User: The target is the archaeal large ribosomal subunit protein eL33.

Target sequence: MKGAVISIRRGLKRQYPNQAILVIKGVNSFNEACRLIGRKVILTLNSNKRIIGKIIRAHGKKGKVIARFRKPLPGQVIGTKVEIL

Starting antibody Fv, numbered sequentially along each chain: VH: QVQLVQSGAEVKKPGSSVKVSCKASGGSLYDYYTSWVRQAPGQGLEWMGGILHYVDYTNYAQKFQGRVTITADESSAYMELSSLRSEDTAVYYCATNDQGSNFYIFHYWGQGTLVTVSS VL: DIQMTQSPSTLSASVGDRVTITCRASQNIYDNLAWYQQKPGKAPNLLIYKASTLHTGVPSRFSGSGSGTEFTLTISSLQPDDLATYYCQQGRVDPTFGQGTKVEVK

Co-folded model of the target and the binder:
């Protein structure tokens, strides 16, 4: 499944540097997003380096998800392609 | 690196709609986040929304929710603004990020499209 | 929305002067700040992104600094080609621009 990073997860005065909000092609509802919880996510950087993560919850009502990655994400990760397995 | 070419100037009546196109010269916008930014005469810059065609993701500024529709095809992005008013008279720009960069940073800009709304 | 406030609105300077433009965000935007230059009748051009990173092809007399809520664009020695309007823009969330700073010849 194709996806992209649209934001790094943030609180009021802090970021969660290993968590990102993802959009996923063809996933447009809360129920569809919930079915993806637990799926593996692969983020590929411009250097072809890969960071592995997992979908941990749905985000909002329009099919977005939160993924948690094994490493802190680079500061300019927004717009990076991901693959959901 | 990316050259953006927009459709020509338009004159519209109040209450009508306008559709502006944006094309990457010799390439595709598929992997870019394409934004639309407008500038009224003598005024500043205002982001309207954008599209990442790779995943069919669209995002709109709150001010334009319900009046703006942003779409894309294989070669081009489109912005349609409905229920036009005189205060919608502006130059409309398309702009994109660079690949792998924050899609809210506008690396490349089209030449702009003047839309004039008059009775 | 995050509001961006530039100062000054208009700046009058001579060629060779050091020029400083300030931009303030209403909320923490970290380093998600870009600067653009716009000449009359032309589209904006990116100067600086990520608060301090110079865009390709931009002269080294341009520099940016700051983080969080306060940011500065500096032109170390103003050139005739630098007479333009300058905008800051945050890219943390839905983009918003400062109102612009017009740089004029004194």
């Amino acid at each position: 499944m194709k996806g992209a990073v649209i934001s790094i997860r943030r609180g009021l005065k802090r970021q969660y540097p290993n968590q990102a909000i993802l959009v996923i092609k063809g996933v447009n509802s809360f129920n569809e997003a919930c079915r993806l919880i637990g799926r593996k996510v692969i983020l590929t950087l411009n250097s072809n380096k890969r960071i592995i993560g997992k979908i941990i919850r749905a985000h909002g009502k329009k099919g977005k998800v939160i993924a948690r990655f094994r490493k802190p994400l680079p500061g300019q990760v927004i717009g990076t392609k991901v693959e959901i397995l | 690196q990316v050259q953006l070419v927009q459709s020509g100037a338009e004159v519209k009546k109040p209450g009508s709609s306008v559709k502006v196109s944006c094309k990457a010269s010799g390439g595709s916008l598929y992997d870019y986040y394409t934004s639309w930014v407008r500038q009224a005469p003598g005024q500043g810059l205002e982001w309207m929304g954008g599209i990442l065609h790779y995943v069919d993701y669209t995002n709109y500024a709150q001010k334009f929710q319900g009046r703006v529709t942003i779409t894309a095809d294989e070669s081009s992005a489109y912005m349609e603004l409905s229920s036009l008013r005189s205060e919608d008279t502006a130059v409309y720009y398309c702009a994109t990020n660079d690949q792998g960069s924050n899609f809210y940073i506008f690396h490349y800009w089209g030449q702009g499209t003047l839309v004039t709304v008059s009775s | 929305d995050i509001q961006m406030t530039q100062s000054p609105s208009t700046l009058s300077a001579s060629v060779g002067d050091r020029v400083t433009i300030t931009c303030r965000a209403s909320q923490n935007i970290y380093d998600n700040l870009a600067w653009y230059q716009q000449k009359p009748g032309k589209a904006p051009n990116l100067l600086i992104y990520k608060a301090s990173t110079l865009h390709t092809g931009v002269p080294s007399r341009f520099s940016g600094s700051g983080s969080g809520t306060e940011f500065t664009l500096t032109i170390s020695s103003l050139q005739p080609d630098d007479l333009a309007t300058y905008y800051c823009q945050q890219g943390r969330v839905d983009p918003t621009f400062g109102q612009g700073t017009k740089v004029e010849v004194k």

All structures and binding effects here are computed, not measured.

What does light-chain Tyr30→Ser/Arg92→Asp do? Tyr30 in CDR-L1 rests against target Arg10, while Arg92 in CDR-L3 has no lasting contact.

Expert: Predicted binding is about the same, so the starting design remains the incumbent. Ser30 loses touch with the target, and Asp92 forms a salt bridge with Arg10. The new charge pair may simply offset the lost packing.

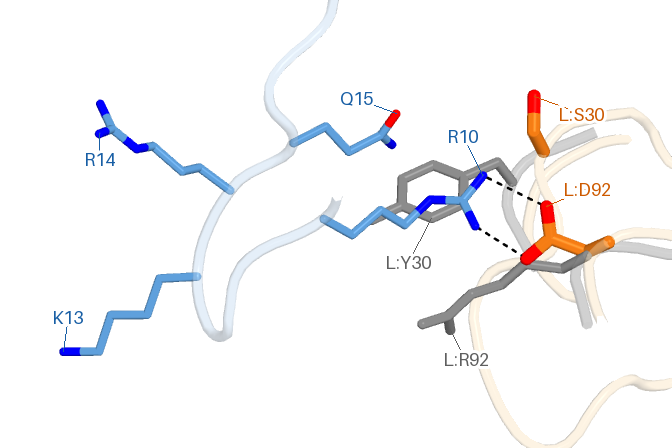
Light-chain Tyr30→Ser/Arg92→Asp near target Arg10 and Gln15, with old side chains gray, new ones orange and target residues blue. Each close-up shows one of several predicted models, with close polar atoms joined by dashes; a bond that most other predictions lack is treated as absent in the text.

User: What about heavy-chain Tyr54→Asp/Ser101→Ala? Tyr54 in CDR-H2 lies against target Lys2 and Lys81, and Ser101 in CDR-H3 grazes Ile78.

Expert: The pair is expected to hurt. Asp54 forms salt bridges with both lysines and a backbone hydrogen bond to target Lys25, while Ala101 brushes Ile78 and Gly79. Exposed salt bridges may be a poor trade for a ring against the lysines' hydrocarbon stems, though the substitutions cannot be judged separately.

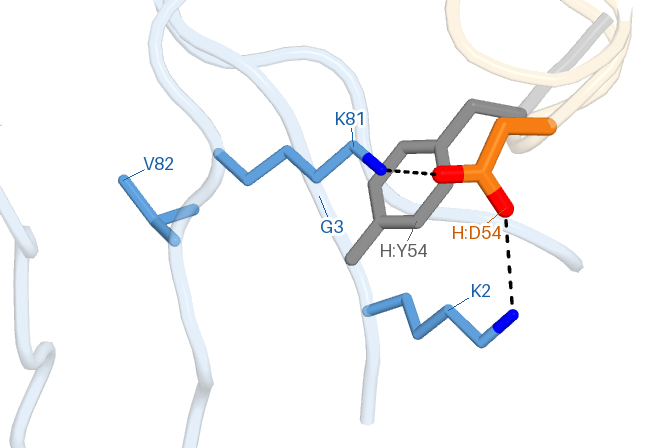
Heavy-chain Tyr54→Asp beside target Lys2 and Lys81.

User: And heavy-chain Tyr54→Ala with light-chain Lys50→Arg? This replaces the same ring, along with a CDR-L2 lysine that has no persistent contact.

Expert: This design is predicted to bind far more weakly. It cannot be placed reliably on the target, so there are no contacts to interpret. Losing the ring is a plausible cause, but Arg50 may contribute.

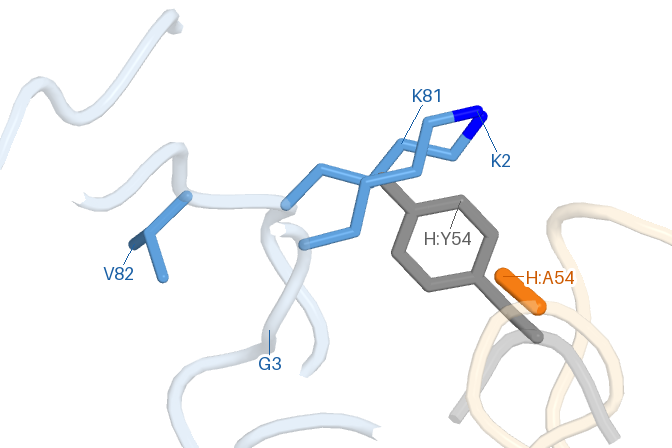
Heavy-chain Tyr54→Ala beside target Lys2 and Lys81.

User: How does heavy-chain Tyr54→Ser with light-chain Tyr30→His fare? Those tyrosines meet the target's lysine pair and Arg10, respectively.

Expert: It is expected to hurt badly. His30 still leans on Arg10, but Ser54 only skims Lys81, and heavy-chain Val55 loses target Lys2. That points toward position 54, where serine seems too small to cover the lysines.

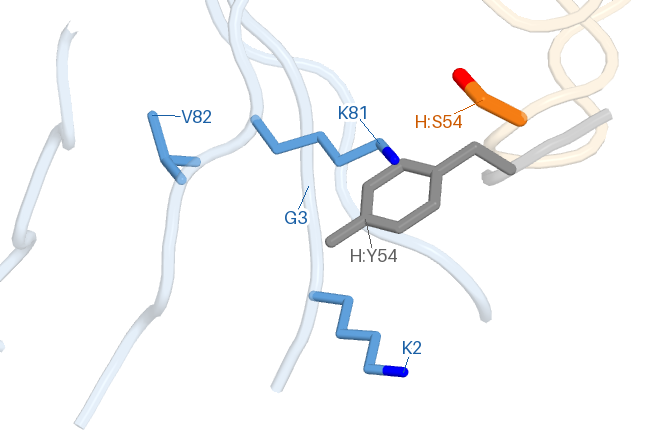
Heavy-chain Tyr54→Ser near target Lys2 and Lys81.

User: What happens with heavy-chain Tyr54→Phe/Phe103→Met? Tyr54 covers those lysines, and Phe103 in CDR-H3 sits against target Ile6, Ile78 and Gly79.

Expert: The design is predicted to bind more tightly and becomes the incumbent. Phe54 contacts Ala4 and Lys81. Met103 keeps the old contacts and adds a backbone-to-backbone hydrogen bond with Ile78, which heavy-chain Tyr104 now also touches. Flexible methionine may let the loop settle closer while phenylalanine preserves the ring, but neither earns the credit alone.

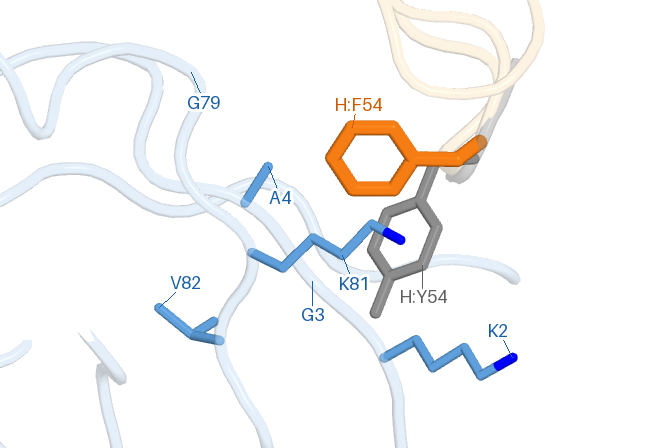
Heavy-chain Tyr54→Phe among target Lys2, Ala4 and Lys81.

User: With those in place, what does heavy-chain Asn102→Phe do? This CDR-H3 asparagine rests on target Ile78.

Expert: Predicted binding is much weaker. Phe102 touches Gln76 as well as Ile78, but heavy-chain Tyr104 loses Ile78. The bulky ring probably disturbs how the loop fits.

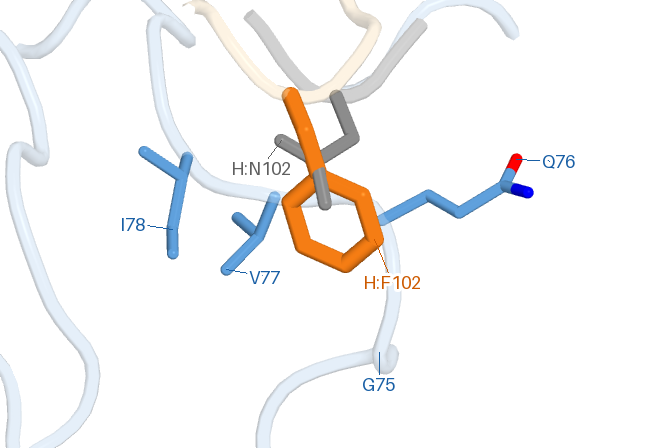
Heavy-chain Asn102→Phe near target Gln76 and Ile78.

User: And heavy-chain Leu52→Tyr? This CDR-H2 leucine lies against target Gly79.

Expert: The substitution is expected to help, and it joins the incumbent. Tyr52 spans Ala4 and Gly79 and hydrogen-bonds to the Gly79 backbone. Nearby, heavy-chain Tyr30 gains a hydrogen bond to target Lys25, heavy-chain Asp31 settles against Lys81, and Phe54 shifts from Ala4 to Lys2. Small target residues likely leave room for a ring and expose backbone to a polar tip.

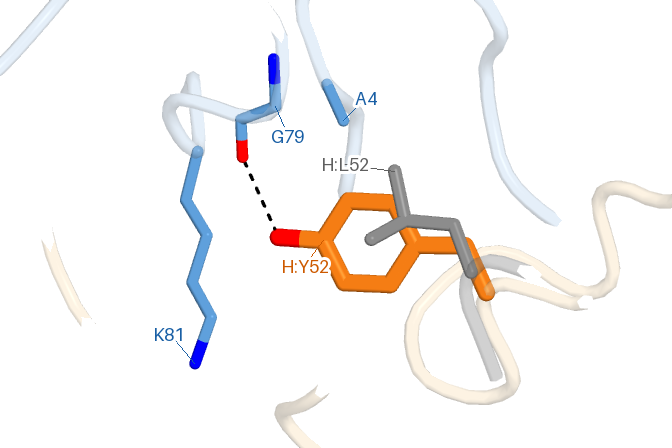
Heavy-chain Leu52→Tyr beside target Ala4, Gly79 and Lys81.

User: What about light-chain Tyr30→Leu/Asn32→Gln, both in CDR-L1? Tyr30 now only grazes target Gly11, and Asn32 hydrogen-bonds to Gln76.

Expert: Tighter binding is predicted, making this the new incumbent. Leu30 brushes Ile8 and Gly75, and Gln32 rests on Gly75. Light-chain Asp31 and position 32 give up their hydrogen bonds to Gln76, but heavy-chain Asn102 now pairs with its backbone, and light-chain Arg92 bonds to the backbone of target Ile8. The benefit may come from the pair letting neighboring loops sit better.

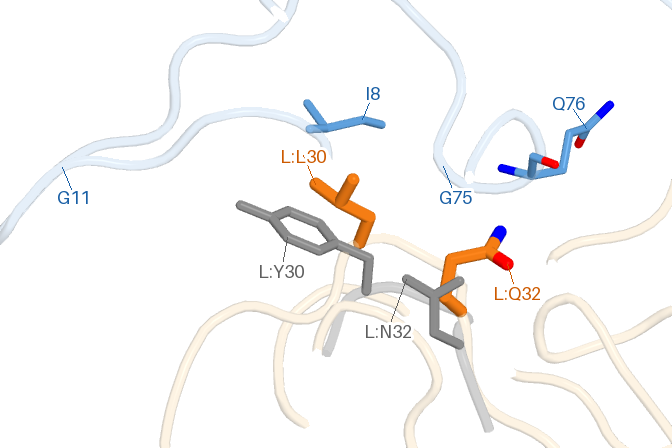
Light-chain Tyr30→Leu/Asn32→Gln near target Ile8, Gly11, Gly75 and Gln76.

User: How does heavy-chain Gly100→Arg/Tyr104→Gly compare? In CDR-H3, Gly100 makes a backbone hydrogen bond to target Asn46, and Tyr104 leans on Ile78.

Expert: It is expected to hurt severely. Arg100 merely skims Gln76, Gly104 has no stable contact, and the backbone bond between heavy-chain Asn102 and Gln76 disappears. Removing one glycine and introducing another could reshape the loop, besides sacrificing the ring's packing.

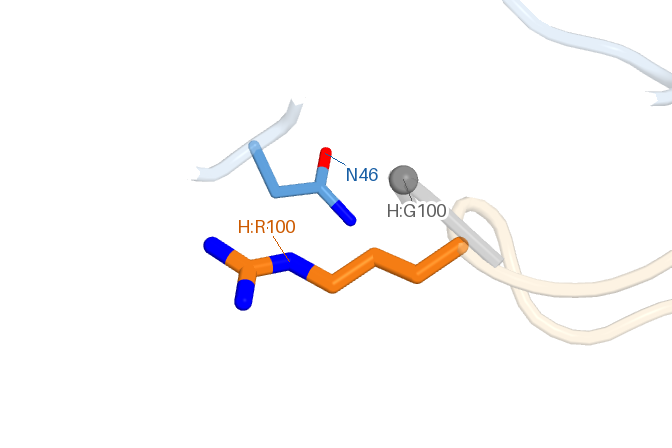
Heavy-chain Gly100→Arg near target Asn46.

User: What does heavy-chain Val55→Ala do? This CDR-H2 valine nestles against target Gly3, Ala4 and Val23.

Expert: On its own, it makes predicted binding far weaker. No dependable bound arrangement emerges, so the explanation rests on the incumbent: valine's branched side chain seems to fill a nonpolar spot that alanine cannot.

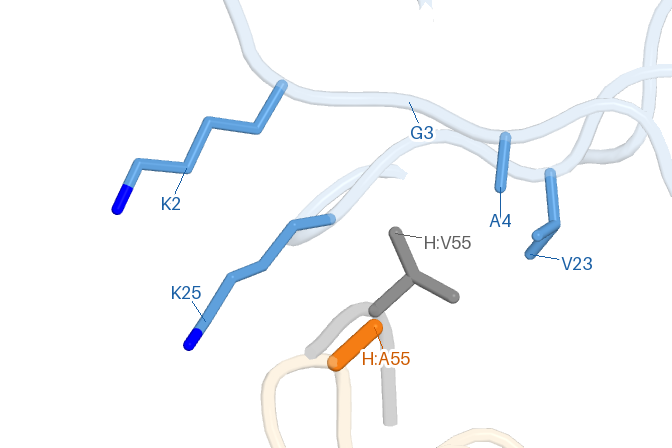
Heavy-chain Val55→Ala, overlaid on the incumbent's pose, near target Gly3, Ala4 and Val23.

User: And heavy-chain Tyr52→Leu with light-chain Gln32→Ser? Tyr52 covers target Ala4 and Gly79 and bonds to the latter's backbone, while Gln32 touches Gly75.

Expert: This design is predicted to bind more weakly. Leu52 retains only its packing against Gly79, and Ser32 hardly reaches Gly75. The reversal at 52 agrees with tyrosine's earlier benefit, although the shorter serine may add to the loss.

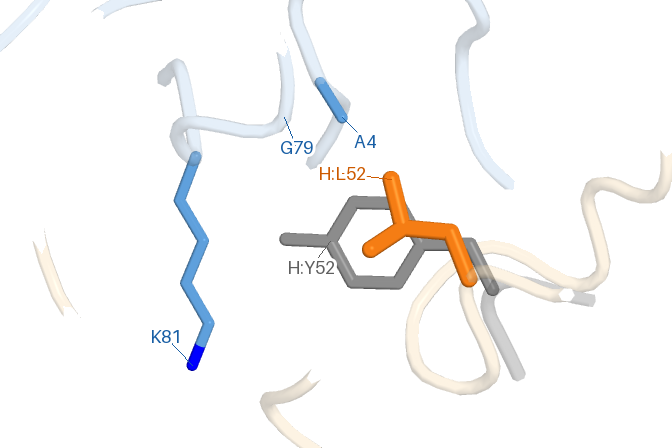
Heavy-chain Tyr52→Leu beside target Ala4, Gly79 and Lys81.

User: What about heavy-chain Met103→Tyr with light-chain Arg92→Tyr? Met103 contacts target Ile6, Ile78 and Gly79, with a backbone bond to Ile78. Arg92 lies along Ile8 and Arg10 and hydrogen-bonds to Gln15 and the Ile8 backbone.

Expert: Together they are expected to hurt greatly. Tyr103 keeps Ile6 and Ile78 but loses Gly79 and the backbone bond, while Tyr92 retains only Arg10. Heavy-chain Asn102 also loses its backbone bond to Gln76. A rigid ring at 103 may hold CDR-H3 away from the target backbone, though either tyrosine could be responsible.

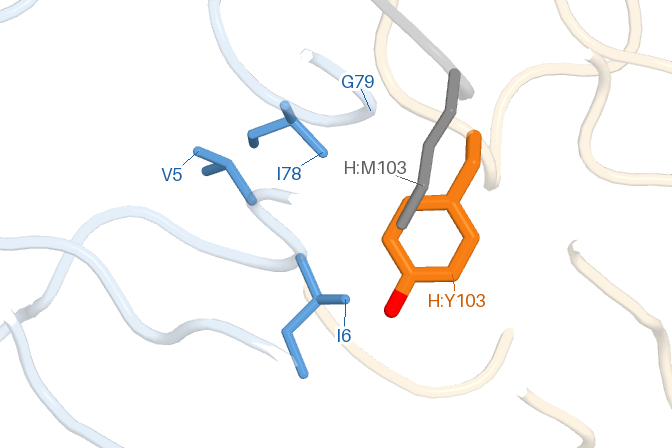
Heavy-chain Met103→Tyr near target Ile6, Ile78 and Gly79.

User: How does heavy-chain Tyr104→Trp fare? The tyrosine rests against target Ile78.

Expert: Weaker binding is predicted. Trp104 keeps Ile78 and adds a hydrogen bond to the Ile6 backbone, but heavy-chain Tyr30 loses its bond to target Lys25, and packing is lost at Gln76 and Ile8. The larger ring may nudge the antibody out of position, costing more than it gains.

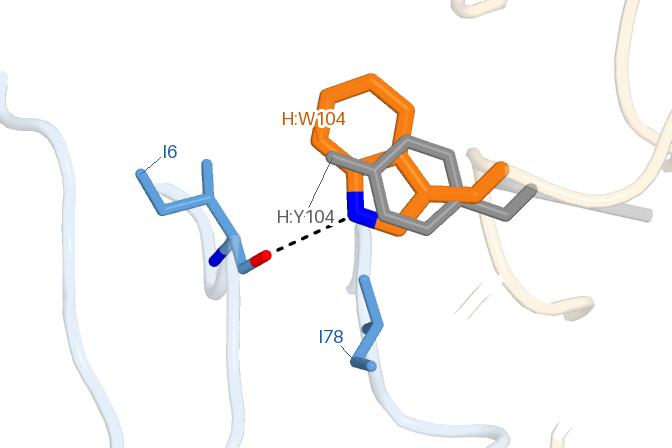
Heavy-chain Tyr104→Trp beside target Ile6 and Ile78.

User: And light-chain Arg92→Ile alone? The arginine reaches target Ile8, Arg10 and Gln15.

Expert: It is expected to make little difference, so the incumbent stays. Ile92 only brushes Arg10, Gly75 and Ile78, and heavy-chain Asn102 loses its backbone bond to Gln76. New contacts, from light-chain Asn28 to Arg10 and Gln32 to Gln76, may compensate. This tolerance hints that position 103 mattered more in the double-tyrosine design.

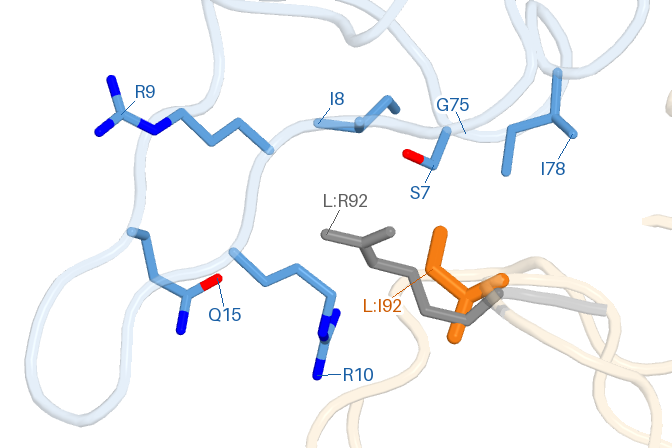
Light-chain Arg92→Ile among target Ile8, Arg10, Gln15, Gly75 and Ile78.

User: What does heavy-chain Tyr57→His/Asn102→His do? Tyr57 in CDR-H2 covers target Ile6 and Val23. Asn102 touches Gln76 and Ile78 and pairs with the Gln76 backbone.

Expert: The design is predicted to bind much more weakly, with no trustworthy placement to explain why. Histidine may cover the nonpolar patch poorly at 57, or crowd the loop at 102 as phenylalanine seemed to.

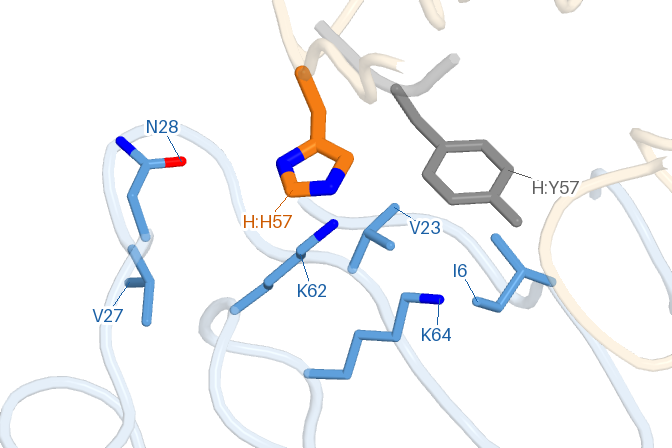
Heavy-chain Tyr57→His near target Ile6 and Val23.

User: Which design is best overall, and what does this target want?

Expert: The best carries heavy-chain Leu52→Tyr/Tyr54→Phe/Phe103→Met and light-chain Tyr30→Leu/Asn32→Gln. It is predicted to bind far more tightly than the start, with a confidently modelled interface.

Final sequence: VH: QVQLVQSGAEVKKPGSSVKVSCKASGGSLYDYYTSWVRQAPGQGLEWMGGIYHFVDYTNYAQKFQGRVTITADESSAYMELSSLRSEDTAVYYCATNDQGSNMYIFHYWGQGTLVTVSS VL: DIQMTQSPSTLSASVGDRVTITCRASQNILDQLAWYQQKPGKAPNLLIYKASTLHTGVPSRFSGSGSGTEFTLTISSLQPDDLATYYCQQGRVDPTFGQGTKVEVK

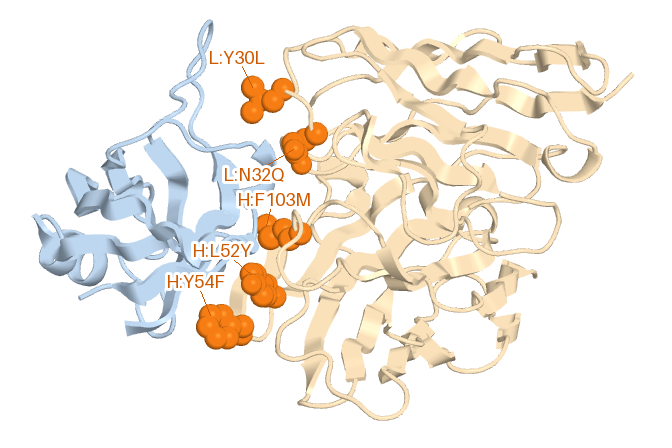
The final complex, with the target pale blue, the antibody pale orange and side chains that differ from the start as orange spheres.

The predictions favor close nonpolar packing supported by hydrogen bonds to the target's backbone. In heavy-chain CDR-H2, that means tyrosine at 52 over target Ala4 and Gly79, an aromatic ring at 54 against Lys2 and Lys81, and valine at 55 against Gly3, Ala4 and Val23. Tyr57 covers Ile6 and Val23, though it is never varied alone.

Around target Gln76 and Ile78, they favor a CDR-H3 with Gly100, compact Asn102, flexible Met103 and Tyr104, with the evidence for 100 and 103 coming from paired substitutions. On the light chain, Leu30 and Gln32 are favored together near target Gly75, while position 92 tolerates isoleucine in place of arginine.

The predictions argue against shrinking heavy-chain 54 or 55, putting a ring at 102 or enlarging 104 to tryptophan. An added salt bridge or hydrogen bond does not appear to pay when it comes at the expense of the surrounding fit.